# Side-chain changes in a minibinder against a nucleotidyl transferase domain protein

A tryptophan on one of the target's helices marks this site, offering a broad aromatic face for packing and a ring NH for hydrogen bonding. The target is a polymerase nucleotidyl transferase domain-containing protein from Hyphomicrobiales, and the binder is a helical minibinder of 63 residues. Every structure here, and every gain, loss or lack of change in stability, is computed rather than measured.

Target sequence: MRRLAEKQRAQVPVEIQPLIDAIKVRLNPESIWLFGSRARGDNRPDSDWDILVALPDDAKPELLDPLVAWTIKNEIGIPATILSTTSSDLAASWNSKNTIAYDVARGGRRLDV

Starting binder: NILSIEEAVDLFYQIALSIIPNEEIGKKVAKEAIEKLGFSPEEYEEIKEKVRERIKERYPDYL

Modelled complex:
């Protein structure tokens, strides 16, 4: 069973659609994942949106710079934590305890992009 | 300063949590950000302390 490919895709919550649109335009990702309390449903109303973005393995390394992802969310103005990785690295860490990828694997939702 | 202390904390929090393909890229990004932002050593220690506290609050098992 291929866990990344087999996670059910969820609709993008309306509140973050502008952010997801900007991520798609700026980063051209292969997958976008919601994780953390918002994915589990135990969030507070003011909780940050925890988002992991998996880029193609041949993406320009500059796009993995945390400053790029951070700038996108600040331009949009949504309280979010956006972490970028490659699809290969996400898959490699999927079962590694104490990684963000492990948290995505257990409780994350792949967004319909 | 280009960023407020709070903005810098938010940025360095994302750097610390990043699953960038290798540690050297993460260190380079952090070093370049420090050089560009112009914080005093005291401000940088404040930023690091706040980042560590945010990780501890949100991801206690990560540390």
């Amino acid at each position: 069973m291929r866990r990344l490919a087999e996670k059910q895709r969820a609709q993008v919550p309306v509140e973050i659609q502008p952010l997801i649109d900007a991520i798609k335009v700026r980063l051209n990702p292969e997958s976008i994942w919601l994780f953390g309390s918002r994915a589990r449903g135990d969030n507070r109303p003011d909780s940050d949106w925890d988002i992991l973005v998996a880029l193609p393995d041949d993406a320009k390394p500059e796009l993995l710079d945390p400053l790029v992802a951070w700038t996108i969310k600040n331009e949009i103005g949504i309280p979010a934590t956006i972490l970028s990785t490659t699809s290969s690295d996400l898959a490699a860490s999927w079962n590694s305890k104490n990684t963000i990828a492990y948290d995505v694997a257990r409780g994350g939702r792949r967004l319909d992009v | 300063n280009i960023l407020s202390i709070e903005e810098a904390v938010d940025l360095f929090y994302q750097i610390a949590l990043s699953i960038i393909p290798n540690e050297e890229i993460g260190k380079k990004v952090a070093k370049e950000a420090i050089e560009k932002l112009g914080f005093s050593p005291e401000e940088y220690e404040e930023i690091k302390e706040k980042v560590r506290e945010r990780i501890k609050e949100r991801y206690p098992d990560y540390l």

In the starting design, binder Leu3, Glu7, Asp10, Leu11 and Gln14 surround that tryptophan, Trp70. The binder's first helix also lies against target Thr81 and Leu83 on a strand, its second helix meets Asp65 and Pro66, and its third helix and tail reach the loops bearing Asp48, Asn98 and Ile100. Each trial makes one change to the binder and is compared with the running best.

## 1. Glutamate 7 to glutamine

Changing glutamate 7 to glutamine is predicted to leave stability about the same, and the starting design remains the running best. Glu7, in the first helix, rests against target Trp70, whereas glutamine only grazes it. Neither the charge nor this contact appears to matter much.

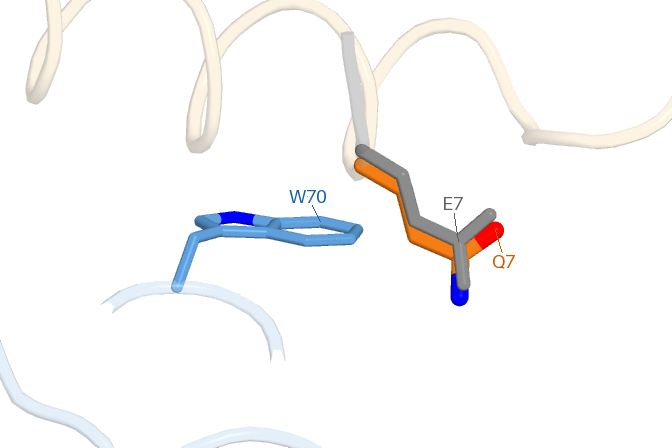
Glutamate 7 (gray) to glutamine (orange), with target Trp70 in blue. Here and below, any dashes link polar atoms that lie close in one sampled model; the description keeps to bonds found in a majority of the models.

## 2. Aspartate 61 to glutamine

Aspartate 61 to glutamine is predicted to stabilize the complex and is carried forward. In the binder's tail, aspartate brushes target Asn98, and glutamine makes similarly faint contact with Asn98 and Asp103. Nearby, binder Tyr59 gains a hydrogen bond to target Asp50, and binder Tyr62 to the backbone of target Thr99. Removing a negative charge may help the tail settle against this acidic region.

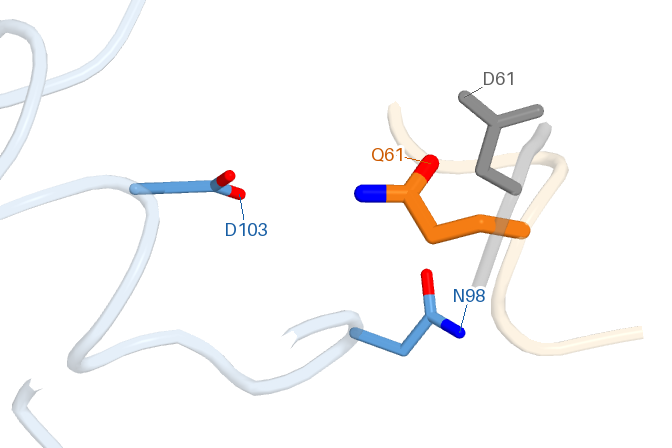
Aspartate 61 to glutamine, with target Asn98 and Asp103.

## 3. Glutamine 14 to lysine

Glutamine 14 to lysine is predicted to destabilize the complex severely and is dropped. From the first helix, Gln14 hydrogen bonds to the backbone of target Pro66 and Ile82 while lying against Trp70 and Ile82. The lysine variant cannot be placed reliably, so its contacts are unknown. A positive charge may be a poor substitute for a neutral amide so near target Lys73.

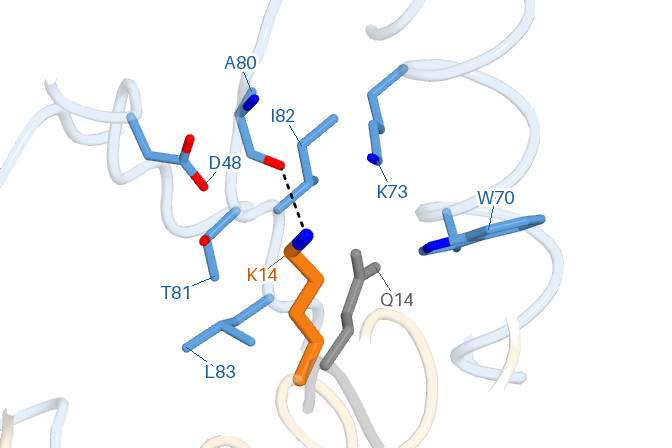
Glutamine 14 to lysine, with target residues including Trp70, Lys73 and Ile82.

## 4. Proline 21 to leucine

The change of proline 21 to leucine is predicted to stabilize the complex, and it joins the running best. Proline, at the end of the first helix, has no lasting contact with the target, while leucine reaches target Leu83 and Ile100. Covering this hydrophobic patch probably explains the gain, although other contacts shift too: binder Arg58 gains a salt bridge to target Asp50, and binder Gln14 loses its bond to the target's Pro66 backbone.

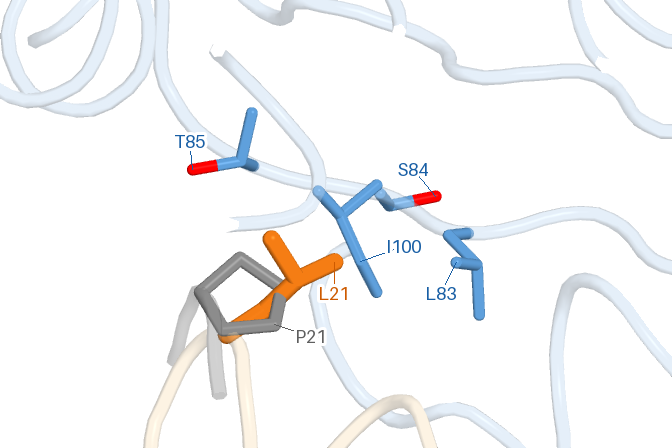
Proline 21 to leucine, beside target Leu83, Ser84, Thr85 and Ile100.

## 5. Tyrosine 59 to histidine

Tyrosine 59 to histidine is predicted to stabilize the complex and is kept. Either ring at this tail position lies against target Phe35, but histidine also hydrogen bonds to Asp50, which tyrosine no longer does in the running best. The smaller ring may place its polar group better. The trade is mixed, however, since binder Arg58 loses its salt bridge to Asp50 and binder Tyr62 exchanges target Asn98 and Thr99 for Asp103.

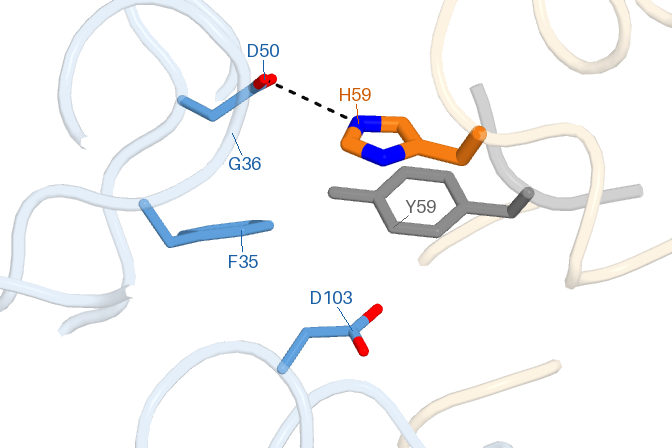
Tyrosine 59 to histidine, with target Phe35, Gly36, Asp50 and Asp103.

## 6. Arginine 58 to methionine

Predicted stability hardly moves on changing arginine 58 to methionine, so arginine stays. Arg58, in the third helix, lies along target Asp48 and forms a salt bridge with it, while methionine scarcely reaches that residue. The ion pair may contribute little, as is common where water competes for the charges.

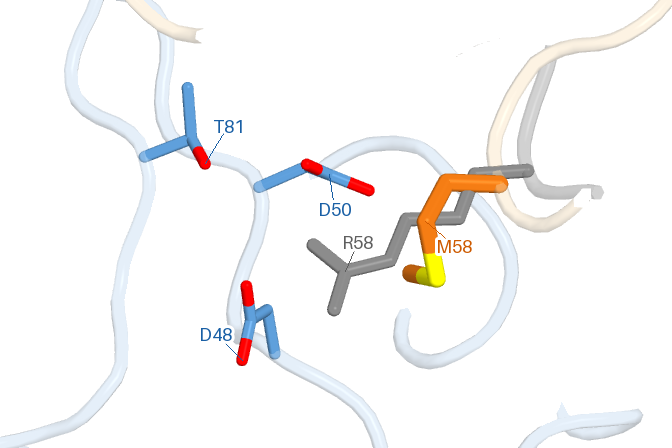
Arginine 58 to methionine, near target Asp48, Asp50 and Thr81.

## 7. Leucine 17 to lysine

Leucine 17 to lysine is predicted to destabilize the complex greatly, and the running best stands. Leu17, in the first helix, sits against target Leu83. Lysine keeps that contact, touches Thr81 and forms a salt bridge with Asp50, but binder Tyr13, Ile25 and Arg58 lose packing against the target. The new ion pair probably cannot repay the cost of putting a charge beside a hydrophobic patch.

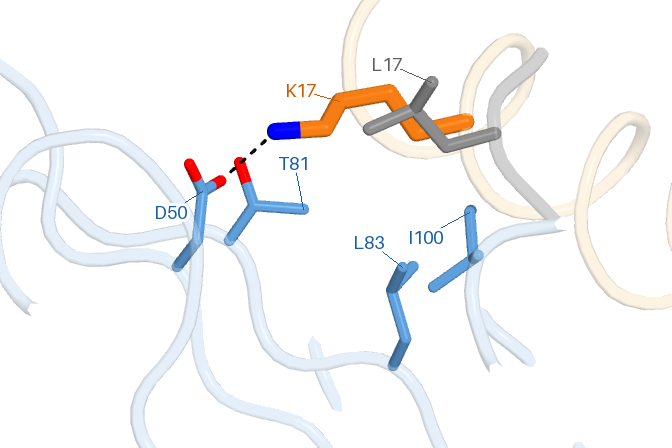
Leucine 17 to lysine, with target Asp50, Thr81, Leu83 and Ile100.

## 8. Aspartate 10 to leucine

For aspartate 10 to leucine, the prediction is a strongly destabilized complex, and the change is discarded. Asp10, in the first helix, hydrogen bonds to target Trp70 and forms a salt bridge with Lys73. Leucine can only lean on the tryptophan, and binder Leu3 loses its own contact with that ring. Nonpolar contact seems unable to replace these polar interactions.

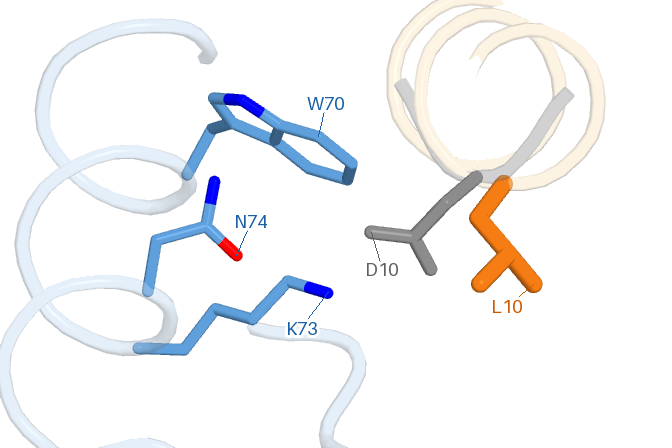
Aspartate 10 to leucine, with target Trp70, Lys73 and Asn74.

## 9. Leucine 3 to tyrosine

Changing leucine 3 to tyrosine has no clear effect on predicted stability, and leucine is retained. Both side chains reach target Trp70 from the binder's opening loop, although in the variant binder His59 loses contact with target Phe35. The aromatic ring finds no new partner, which may be why it brings no advantage.

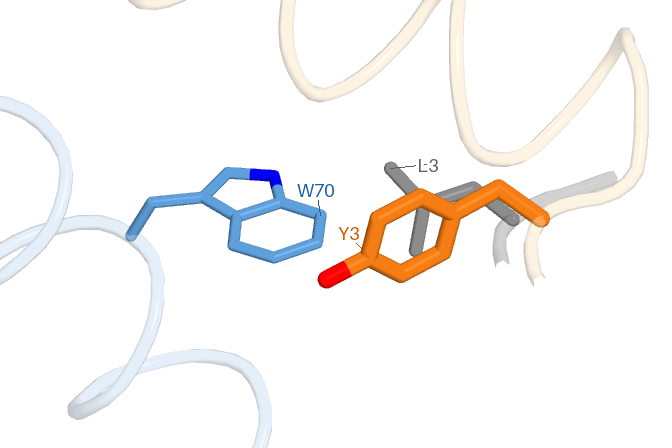
Leucine 3 to tyrosine, beside target Trp70.

## 10. Leucine 11 to proline

Leucine 11 to proline is predicted to destabilize the complex and is not kept. Leu11 spans target Leu67 and Trp70, whereas proline reaches only Trp70. Binder Leu3 and His59 also lose packing contacts. Proline lacks the backbone NH that a helix uses for hydrogen bonding, so strain in the first helix may compound the lost hydrophobic contact.

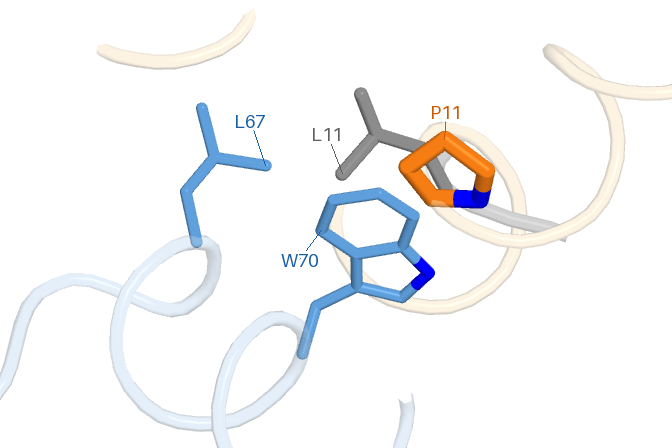
Leucine 11 to proline, with target Leu67 and Trp70.

## 11. Valine 29 to isoleucine

The change of valine 29 to isoleucine is predicted to destabilize the complex, leaving the running best as it is. Val29, in the second helix, touches target Pro66, and isoleucine extends that contact to Asp65. The added nonpolar bulk may shield the aspartate from water without offering a hydrogen bond in return.

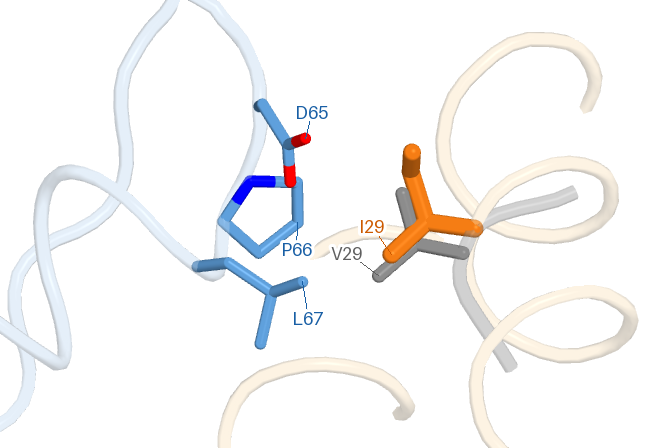
Valine 29 to isoleucine, with target Asp65, Pro66 and Leu67.

## 12. Glutamine 14 to tryptophan

Glutamine 14 to tryptophan is predicted to destabilize the complex sharply and is set aside. Tryptophan preserves the hydrogen bond to the backbone of target Ile82 and the contact with Trp70, and adds packing against Ala69, Lys73, Thr81 and Ile82. Meanwhile binder Leu3, Tyr13 and His59 lose their packing partners. The bulky ring may gain its contacts at the expense of the wider fit.

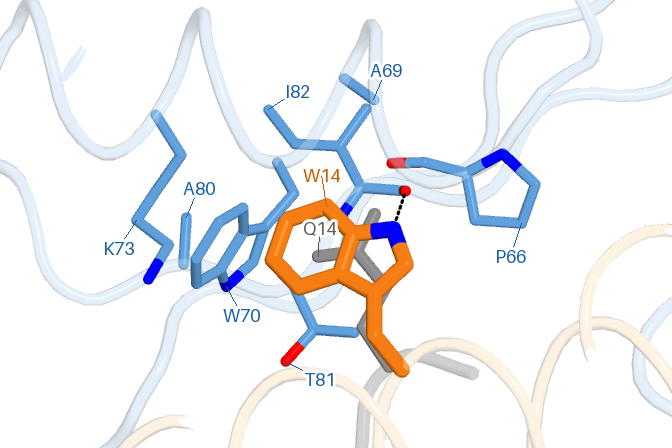
Glutamine 14 to tryptophan, among target residues including Ala69, Trp70, Lys73, Thr81 and Ile82.

## 13. Valine 29 to serine

Valine 29 to serine is predicted to stabilize the complex and enters the running best. Serine keeps the contact with target Pro66 and adds a hydrogen bond to Asp65. Binder Gln14 and Ile15 gain packing against target Ile82 and Pro66 respectively, while binder His59 leaves target Phe35. Together with the isoleucine result, this suggests that a small polar side chain suits the space beside Asp65.

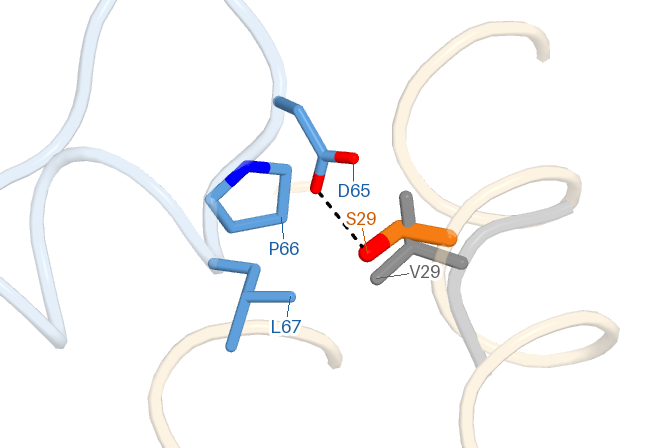
Valine 29 to serine, with target Asp65, Pro66 and Leu67.

## 14. Arginine 58 to asparagine

With arginine 58 changed to asparagine, the complex is predicted to be about as stable as before, and the change is not adopted. Asparagine gives up the salt bridge to target Asp48 and makes no persistent contact, but binder Arg54 pairs with Asp48 instead. That may compensate, although methionine is tolerated without such help, so the original bridge is probably dispensable.

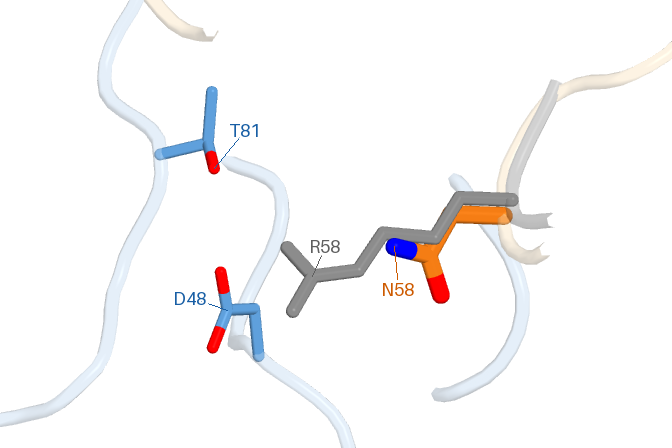
Arginine 58 to asparagine, near target Asp48 and Thr81.

## 15. Aspartate 10 to leucine

Aspartate 10 to leucine, now in the design carrying Ser29, is again predicted to destabilize the complex greatly and is dropped. The hydrogen bond to target Trp70 and the salt bridge to Lys73 disappear, and leucine only skims the ring. Distant polar contacts also rearrange, with binder His59 losing target Asp50 and binder Asn22 gaining target Asp89. The same outcome in both backgrounds points to the loss of Asp10's own interactions.

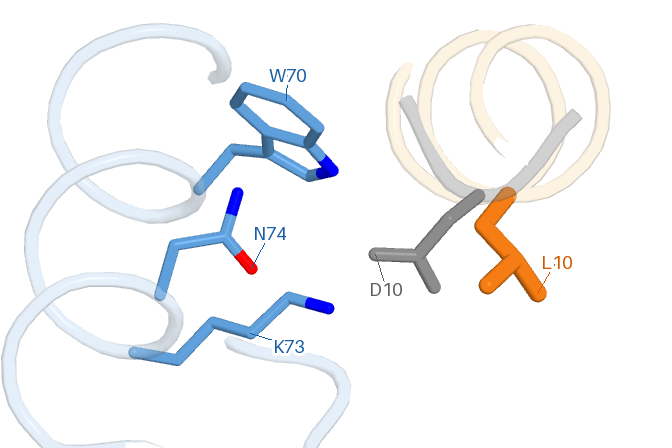
Aspartate 10 to leucine, beside target Trp70, Lys73 and Asn74.

## 16. Leucine 17 to tryptophan

Changing leucine 17 to tryptophan is predicted to destabilize the complex, so leucine remains. Tryptophan holds the contact with target Leu83 and extends to Ile100. In the binder's tail, Tyr62 gains hydrogen bonds to the backbone of target Thr99 and Ile100, but His59 loses its bond to target Asp50. Taken with the lysine result, this suggests that the position needs moderate size as well as nonpolar character.

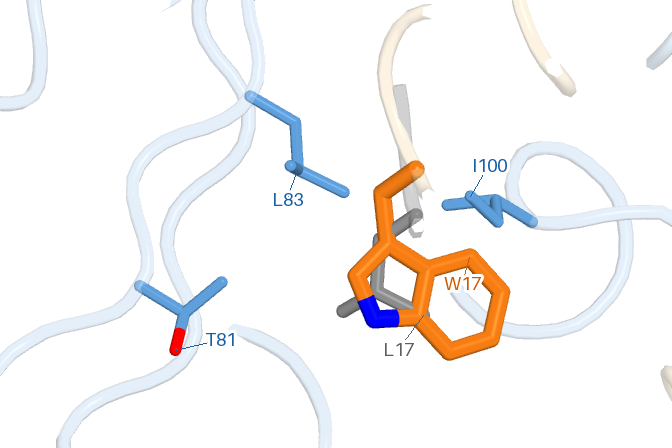
Leucine 17 to tryptophan, with target Thr81, Leu83 and Ile100.

## 17. Glutamine 14 to glutamate

Glutamine 14 to glutamate is predicted to destabilize the complex and is not carried forward. Glutamate retains the contact with target Trp70 and the modelled bond to the Ile82 backbone, and gains a salt bridge with Lys73. Its packing shifts from Ile82 to Thr81, and the bond to the Pro66 backbone is lost. A carboxylate cannot donate a hydrogen bond as an amide does, and is costlier to bury, which may outweigh the new ion pair.

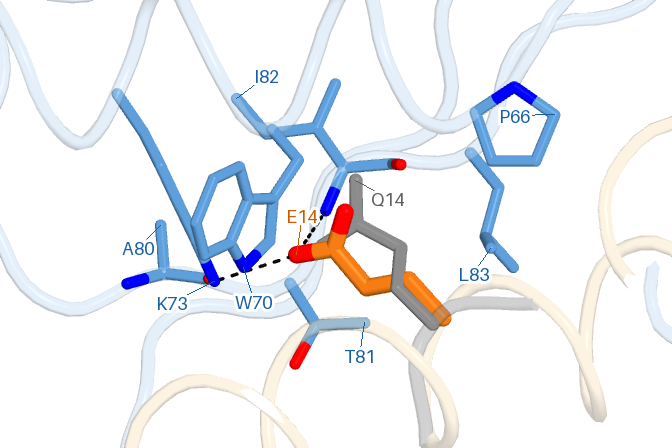
Glutamine 14 to glutamate, with target residues including Pro66, Trp70, Lys73, Thr81 and Ile82.

## The best design and what the target favors

The best design, from trial 13, combines proline 21 to leucine, valine 29 to serine, tyrosine 59 to histidine and aspartate 61 to glutamine. It is predicted to form a far more stable complex than the starting design, and its interface is modelled with confidence.

Final binder: NILSIEEAVDLFYQIALSIILNEEIGKKSAKEAIEKLGFSPEEYEEIKEKVRERIKERHPQYL

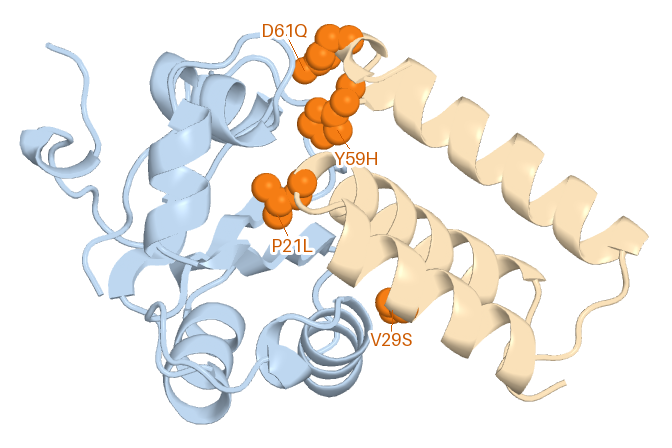
The whole final complex, with the target in pale blue, the binder in pale orange and the side chains that differ from the start as orange spheres.

The predictions favor a binder anchored by its first helix, with aspartate at position 10 to engage target Trp70 and Lys73, and glutamine at 14 to bond to the target's backbone. Leucines suit the hydrophobic surfaces: position 11 against target Leu67 and Trp70, 17 against Leu83, and 21 across Leu52, Leu83, Thr85 and Ile100. Around this core, the target's aspartates favor neutral hydrogen-bonding partners, with binder Ser29, His59 and Gln61 meeting Asp65, Asp50 and Asp103 respectively in the final model. Binder positions 3, 7 and 58 tolerate the changes tried.

The predictions argue against leucine at position 10, proline at 11, a charge or a bulky ring at 14, lysine or tryptophan at 17, and added nonpolar bulk at 29. They favor matching the size and polarity of each side chain to its surroundings over simply adding contacts or salt bridges.